Building a Minibinder Against a Hyphomicrobiales DUF4376 Domain, One Step at a Time

The target is a DUF4376 domain-containing protein from Hyphomicrobiales, and the sequence here may be just one domain of it.

Target sequence: MARYARIVGGVVAEIIETESVAEVFHPEIAASLVETGPQTQPGWVYTGGAFSPPPSQSLPSRNELIAYVADRRWLAEQAGTLWNSFPIHTDDRSQGKYLSELQAIALGVRIDDDPWKFADGLFRPVSNAEFPQLAISAREHVRTVFGIEAVVLAEIESGAITMPAEIDAAFA

The binder is a 73-residue helical minibinder. It starts from this sequence: QSRRRYRRLARRLLDRILEVAKKEGLDISIEDLQDPENEKKVQKVAARYLGRSEQDASFLLKELKRAVLREEQ

Predicted complex (target, then binder):
């Protein structure tokens, strides 16, 4: 039984213990595995053929983890989502624009099929009948991201999450 | 995709709470949580496990059930 680290972007993504890498893993995955010692953990750095712990081996404080979750949630919140397979913005400004457009529909002043600028820079017609679902998709993205934050915070409280890499994985 | 991740994380947390409950002698499954009496017992475990009031544990437990037991919104 040997212990391997799967390296992604210079960071240990997971630890695998196996007797045979070639028989268990596809060659592309096997190529990313590096035999390692008993102390290596996810989040460690692999550079220059050597494993090292992240800059601090002490656990981050609860307050540091809480702040990290909030920052990661904010990034995920504004990362965008899909409506009808088209990319839409979900940043604070765009959230305001969706509400404004819904108001225009409610007031009867939005022209049907008005073009809307999507997150990929392309303008596409969106009917008055469809636009509420576009707005709902953006809202559901934001709601989901805050839901993830709530779960991650609970796991920080219980001690089940102790490292930023675990928070990153929750929002990845 | 994000919704699937949220459900998975919510399920993981709910499973951990139920595992703690089982270690304390409450063998309650996720399906059993539909019974309000079982939910109330698990709520007390969740409050201790998370260090929250029973009311705040109740809010979280209801949200976890909703995330895990319902289809896409």
């Amino acid at each position: 039984m040997a212990r391997y680290a799967r390296i992604v972007g210079g960071v240990v993504a997971e630890i695998i213990e196996t007797e045979s890498v070639a028989e268990v893993f596809h060659p592309e995955i096997a190529a990313s595995l590096v035999e390692t010692g008993p102390q290596t953990q996810p989040g460690w750095v692999y550079t220059g053929g050597a494993f090292s712990p992240p800059p601090s081996q002490s656990l981050p404080s609860r307050n540091e983890l809480i702040a990290y979750v909030a920052d990661r949630r904010w990034l995920a919140e504004q990362a965008g989502t899909l409506w009808n397979s088209f990319p839409i913005h979900t940043d604070d400004r765009s959230q305001g624009k969706y509400l404004s457009e819904l108001q225009a529909i409610a007031l009867g002043v939005r022209i049907d099929d008005d073009p809307w600028k999507f997150a990929d820079g392309l303008f596409r017609p969106v009917s008055n009948a469809e636009f509420p679902q576009l707005a709902i998709s953006a809202r559901e993205h934001v709601r989901t991201v805050f839901g993830i934050e709530a779960v991650v915070l609970a796991e920080i409280e219980s001690g089940a999450i102790t490292m930023p890499a675990e928070i990153d994985a929750a929002f990845a | 995709q994000s919704r699937r991740r949220y459900r998975r994380l919510a399920r993981r947390l709910l499973d951990r709470i139920l595992e703690v409950a089982k270690k304390e002698g409450l063998d309650i499954s996720i399906e059993d949580l539909q019974d309000p009496e079982n939910e109330k017992k698990v709520q007390k475990v969740a409050a201790r496990y998370l260090g929250r009031s029973e009311q705040d544990a109740s809010f979280l437990l209801k949200e976890l059930k909703r995330a895990v037991l319902r289809e896409e919104q």

The site lies near the end of the target chain. Its helices offer small and greasy residues (Ala150, Val151, Ala154, Ala170, Phe171) beside a polar, acidic edge (Glu155, Glu157, Ser158), with Thr144, Gly147 and Ile148 further along. The starting binder lays helix 1 across much of this surface. Tyr6, Leu9 and Leu13 make nonpolar contacts, while Arg12 and Arg16 pair with Glu155. Helix 3 and the loop after it add Tyr49, Leu50 and Arg52.

Each step below tests swaps on the working design, the best version so far. Every structure and every verdict comes from computation, not from a binding experiment.

What consequence does A10L + R12N have for the binding of the binder to the target? Both positions are in helix 1. Ala10 makes only slight contact with the target's Val151, and Arg12 forms a salt bridge with Glu155. Binding is predicted to become weaker, so the working design stays as it is. The model gives no trustworthy placement for the new side chains. Asn12 is uncharged and cannot replace the salt bridge, which may be part of the cost.

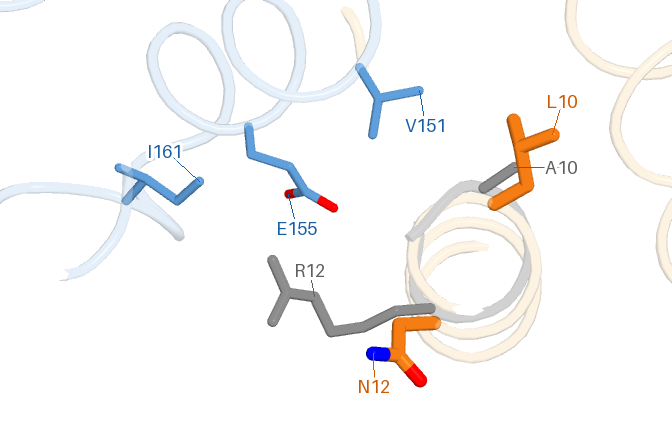
A10L + R12N near the target's Val151 and Glu155, with the old side chains in gray, the new ones in orange and the target's residues in blue. Only one of the repeated predictions is pictured each time, with dashes for its possible hydrogen bonds; the description keeps to bonds found in a majority of the models.

Does R16F + Q73N compromise recognition of the target? Arg16, in helix 1, pairs with Glu155 and rests against Ala160. Gln73, at the tail end of the chain, has no steady contact. Yes, recognition is predicted to be badly compromised, and neither swap is kept. No reliable pose comes back. The likelier culprit is position 16, where an aromatic ring cannot offer Glu155 a positive charge.

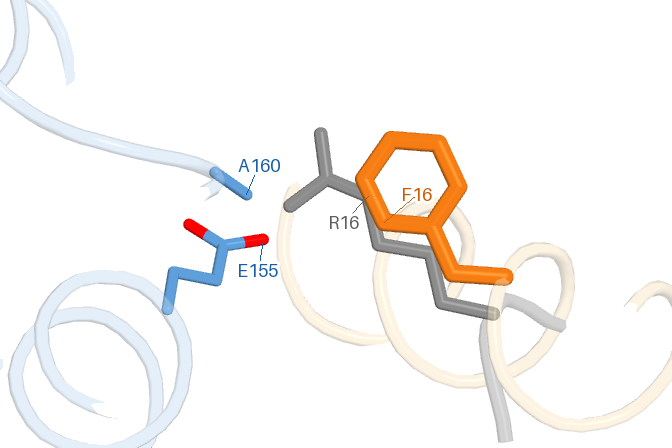
R16F beside the target's Glu155 and Ala160.

Is L50Y + R52I a gain-of-affinity substitution? Leu50, in helix 3, sits against the target's Ala154, and Arg52, in the following loop, forms a salt bridge with Glu157. No, it is predicted to reduce affinity by a large margin, and the working design is unchanged. The interface is not modelled with confidence. Tyr50 is bulkier and Ile52 gives up a charge, but the pair cannot be untangled here.

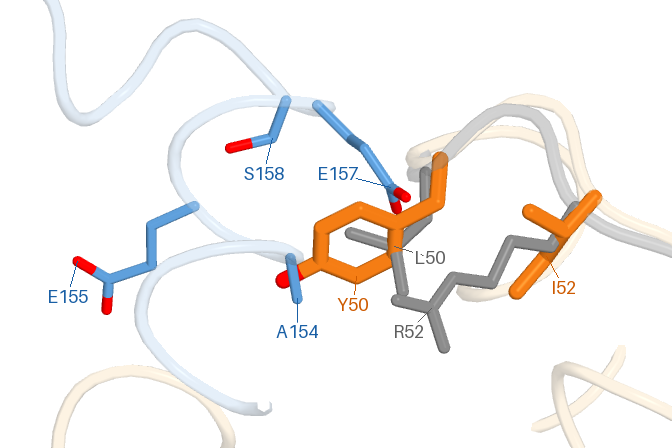
L50Y + R52I, laid onto the earlier design's pose, near the target's Ala154, Glu157 and Ser158.

If the binder carried S2T + L64M, would its binding to the target get stronger? Ser2, at the start of helix 1, lightly contacts His141, Thr144 and Ile148. Leu64, in helix 4, grazes Val151. No, binding is predicted to stay about the same, and the swaps are not carried forward. Thr2 now rests on Thr144 and Met64 on Val151. Both changes are small and conservative, which probably explains the flat result.

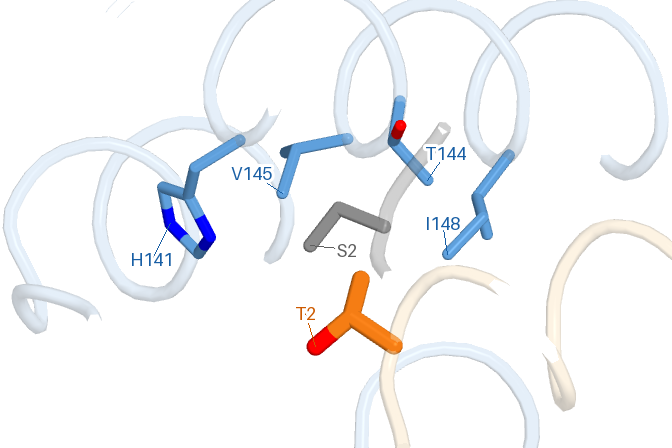
S2T near the target's His141, Thr144 and Ile148.

How would R12W + R52D affect interface affinity: enhancing, neutral or detrimental? Both arginines hold salt bridges, Arg12 with Glu155 and Arg52 with Glu157. The prediction is strongly detrimental, and the working design stands. The pose is too uncertain to read new contacts from. Asp52 would put a negative charge where the target already has one, a plausible source of repulsion, while Trp12 drops a positive charge.

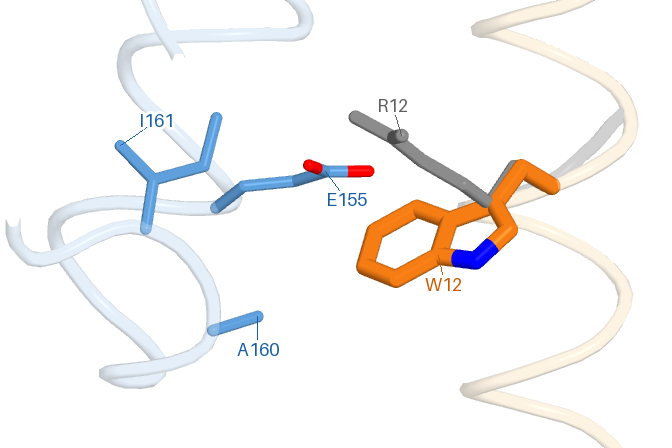
R12W, laid onto the earlier design's pose, near the target's Glu155 and Ala160.

What does S2L + Y6L do to the binding of the binder to the target? These positions are one turn apart in helix 1. Ser2 has only light contacts with His141, Thr144 and Ile148, while Tyr6 covers Thr144, Gly147 and Ile148. Binding is predicted to become stronger, and both leucines join the working design. Leu2 now covers Ile148 and Phe171, and Leu6 keeps all of Tyr6's contacts. Extra nonpolar surface at position 2 may help, even though Arg12 loses its salt bridge with Glu155 and Arg5 its contact with Ala172.

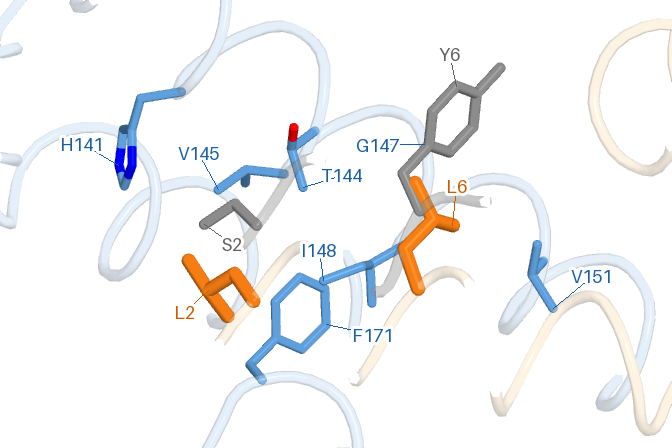
S2L + Y6L near the target's Thr144, Gly147, Ile148 and Phe171.

Does A10P + R66K compromise recognition of the target? Ala10 is in the middle of helix 1 and barely meets Val151. Arg66, in helix 4, lies near the target's Arg143, a pairing of like charges. Yes, recognition is predicted to be severely compromised, and the working design is kept. No confident interface is modelled. Proline tends to break helices, so Pro10 is the natural suspect; Lys66 merely keeps the positive charge.

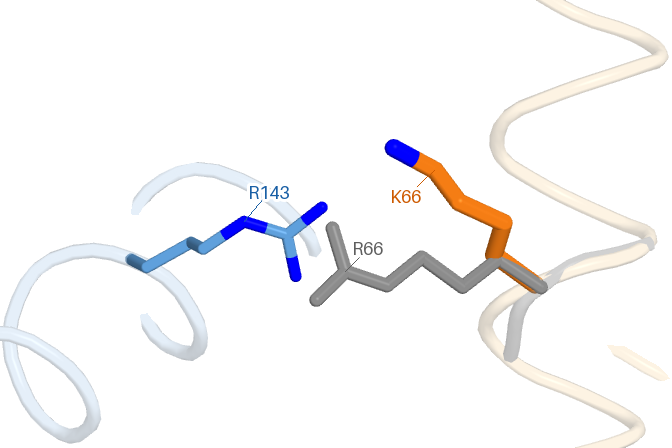
R66K, laid onto the earlier design's pose, near the target's Arg143.

Is L2S + L6R a gain-of-affinity substitution? Leu2 covers Ile148 and Phe171, and Leu6 covers Thr144, Gly147 and Ile148. No, it is predicted to reduce affinity sharply, so both leucines stay. The model cannot place the variant with any certainty. Together the swaps replace two greasy side chains with a small polar one and a charged one, a poor match for Ile148 and Phe171.

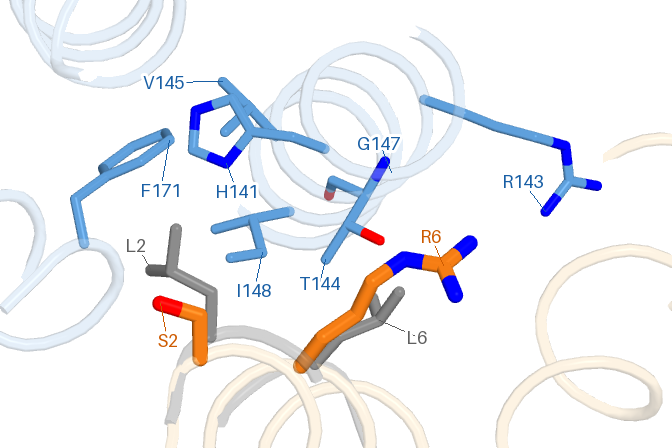
L2S + L6R, laid onto the earlier design's pose, near the target's Thr144, Gly147, Ile148 and Phe171.

If the binder carried L50V + E63M, would its binding to the target get stronger? Leu50 sits against Ala154, and Glu63, in helix 4, has no steady partner. No, binding is predicted to stay about the same, and the working design does not change. Val50 keeps the Ala154 contact, and Met63 reaches Ala150 and Val151. Arg5 loses a hydrogen bond to the backbone of Ala169, which may offset the added contact.

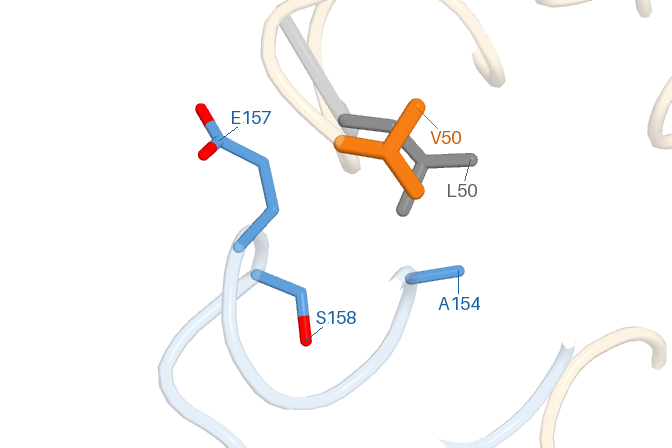
L50V near the target's Ala154, Glu157 and Ser158.

How should L2S + L9E be classed for interface affinity: enhancing, neutral or detrimental? Leu2 rests on Ile148 and Phe171, and Leu9, further along helix 1, on Ala170. Detrimental, by prediction, so the working design keeps its leucines. Ser2 now meets only Thr144. Glu9 touches Val151 and Ala170 but also comes close to Glu155, and that like charge, along with the lost greasy surface, probably hurts.

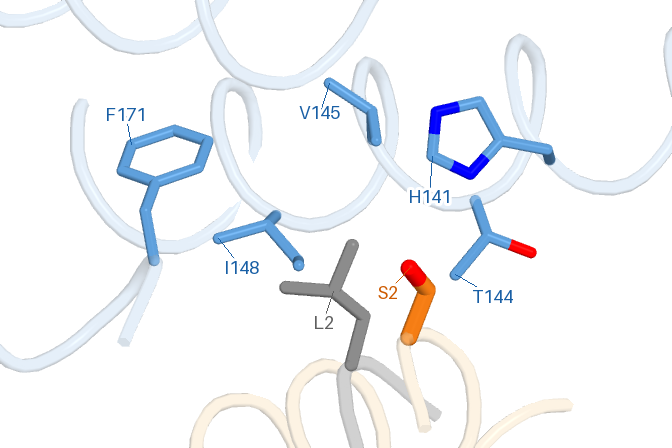
L2S near the target's Thr144, Ile148 and Phe171.

What consequence does L9V + L13K have for the binding of the binder to the target? Both leucines are in helix 1, with Leu9 on Ala170 and Leu13 on Val151 and Glu155. Binding is predicted to become much weaker, and neither swap is retained. The variant has no dependable pose. Lys13 could in principle attract Glu155, but it would also bring a charge to Val151, which may outweigh that.

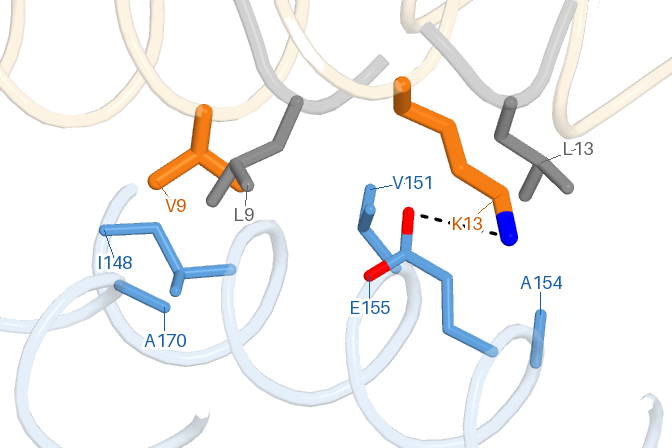
L9V + L13K near the target's Val151, Glu155 and Ala170.

Does Y49F + R52Y compromise recognition of the target? Tyr49, in helix 3, rests on Ser158, and Arg52, in the loop, holds its salt bridge with Glu157. No, recognition is predicted to improve greatly, and both swaps enter the working design. Phe49 keeps the Ser158 contact, while Tyr52 lies against Ala154 and Glu157. Arg16 also gains a hydrogen bond to Ser158, and Leu50 now touches that residue too. The added aromatic contact at position 52 may matter more than the lost charge pair, though the two swaps were not separated.

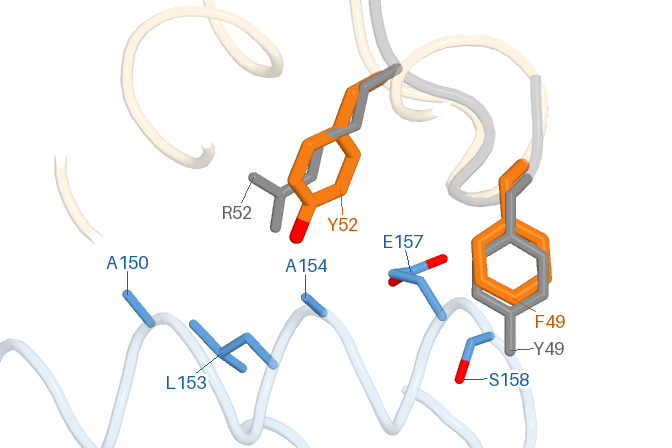
Y49F + R52Y near the target's Ala154, Glu157 and Ser158.

Is R3F + E63M a gain-of-affinity substitution? Arg3, near the start of helix 1, only brushes Thr144, and Glu63 still has no steady contact. No, it is predicted to reduce affinity, so the working design carries on unaltered. Phe3 does no more than brush Thr144, while Met63 meets Gly147 and Ala150, and Arg70 gains a salt bridge with Glu140. These contacts look like gains, so they do not explain the drop.

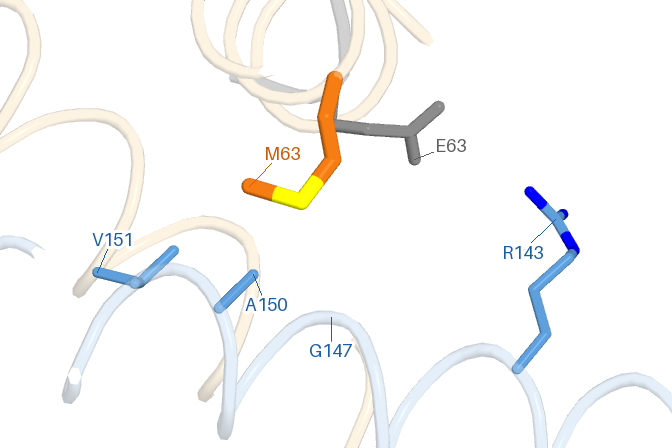
E63M near the target's Arg143, Gly147 and Ala150.

If the binder carried R5E + L6R, would its binding to the target get stronger? These are neighbors in helix 1, with Arg5 against Ala170 and Leu6 on Thr144, Gly147 and Ile148. No, it is predicted to weaken drastically, and the swaps are dropped. No convincing placement emerges. Arg6 puts a charge where a greasy side chain had covered Ile148, a likely part of the trouble.

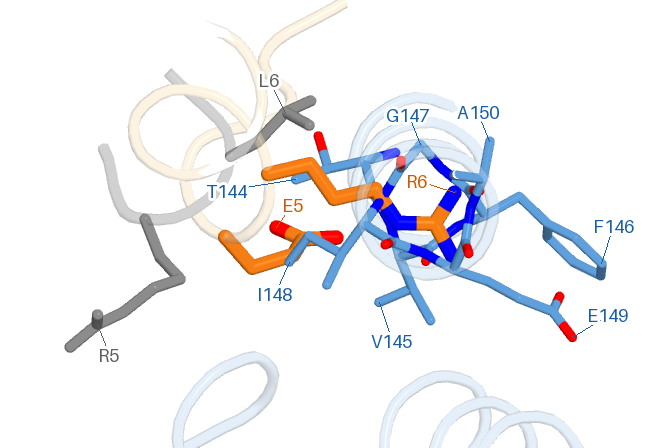
R5E + L6R, laid onto the earlier design's pose, near the target's Thr144, Gly147 and Ile148.

What does R5G + L13F do to the binding of the binder to the target? Arg5 lies on Ala170, and Leu13 on Val151 and Glu155. Binding is predicted to become far weaker, leaving the working design in place. Gly5 has no side chain and makes no steady contact. Phe13 shifts to Ala154 and Glu155, and Tyr52 loses Ala154. Arg12 regains its salt bridge with Glu155, but that evidently does not compensate.

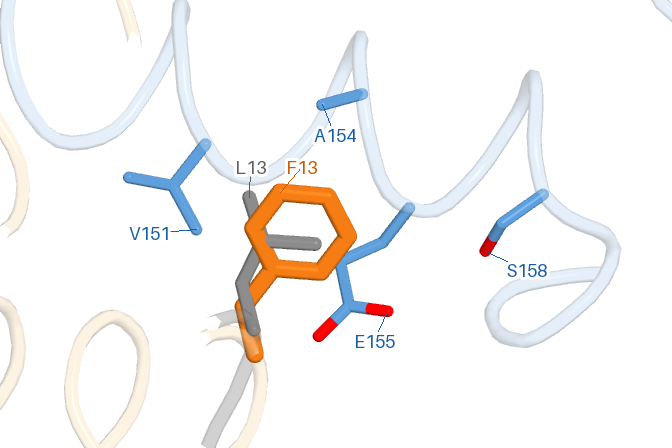
L13F near the target's Val151, Ala154 and Glu155.

How would L50Y + L60Y affect interface affinity: enhancing, neutral or detrimental? Leu50 sits on Ala154 and Ser158, and Leu60, in helix 4, skims Ala150 and Ala154. The prediction is strongly detrimental, so both leucines remain. Tyr50 touches Ala154, Glu157 and Ser158, but Tyr52 loses both its contacts and Arg16 its hydrogen bond to Ser158. The bulkier ring at position 50 may be crowding its neighbors.

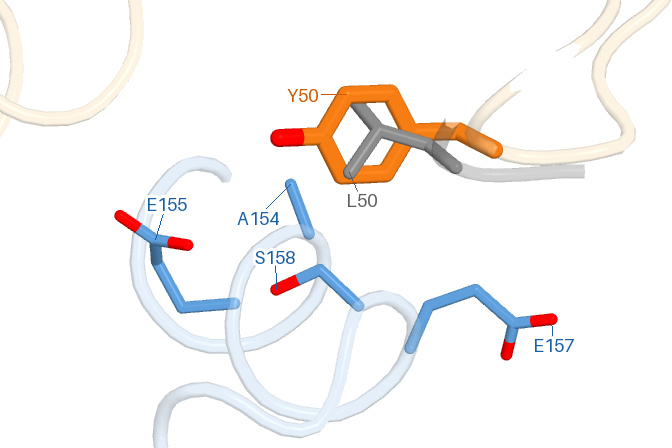
L50Y near the target's Ala154, Glu157 and Ser158.

Does Q55E + E63M compromise recognition of the target? Both residues are in helix 4, and neither has a steady contact. No, recognition is predicted to be essentially unaffected, and the working design remains as it was. Glu55 still touches nothing steadily. Met63 meets Gly147 and Ala150, and Arg3 gains a salt bridge with Glu140, yet these additions bring no clear benefit.

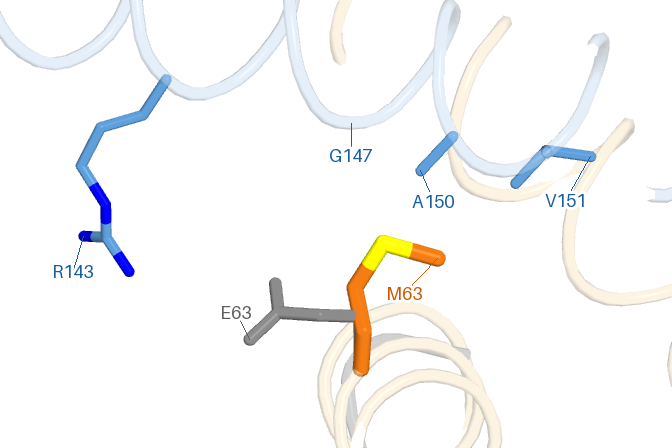
E63M near the target's Gly147, Ala150 and Val151.

The best design overall is therefore the starting binder with S2L + Y6L + Y49F + R52Y, and it is predicted to bind far better than the start: QLRRRLRRLARRLLDRILEVAKKEGLDISIEDLQDPENEKKVQKVAARFLGYSEQDASFLLKELKRAVLREEQ

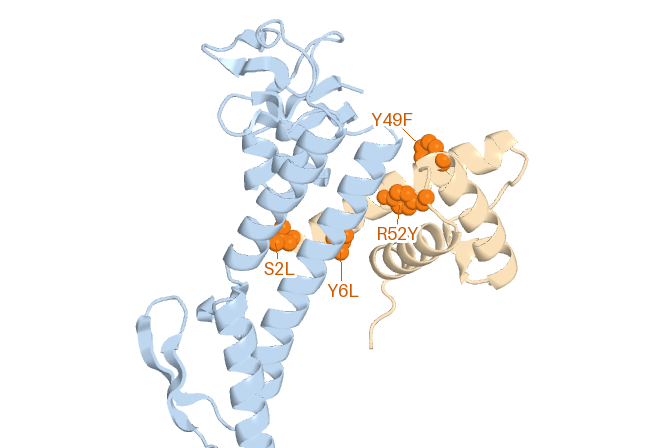
The whole final complex, with the target in pale blue, the binder in pale orange, and the side chains that differ from the start as orange spheres.

What does this target want from a binder? The predictions favor a greasy face on helix 1. Leucines at 2 and 6 cover Ile148, Thr144 and Gly147, and leucines at 9 and 13 reach Ala170, Val151 and Glu155. Every polar or charged replacement tried at these four positions on the improved design came out worse, and so did Val9 and Phe13, though always alongside another swap.

Around that face, Arg16 suits Glu155 and Ser158, and losing its charge looks costly. Arg5 appears worth keeping against Ala170, since Glu and Gly both accompanied large losses. Arg12 is less clear: its swaps fared badly, yet the best design does without its salt bridge.

On helix 3 and its loop, position 50 favors a modest nonpolar side chain. Leu works and Val is tolerated, while Tyr did badly in both pairings. Position 52 favors Tyr over Arg, with Ile and Asp both in failed pairs, and Phe49 suits Ser158, although its own share of the gain is unknown.

What to avoid is negative charge near Glu155 and Glu157, charge over the greasy patch, and proline within helix 1. Extra contacts alone are no guide either: Met63 gained them each time and never produced a predicted improvement.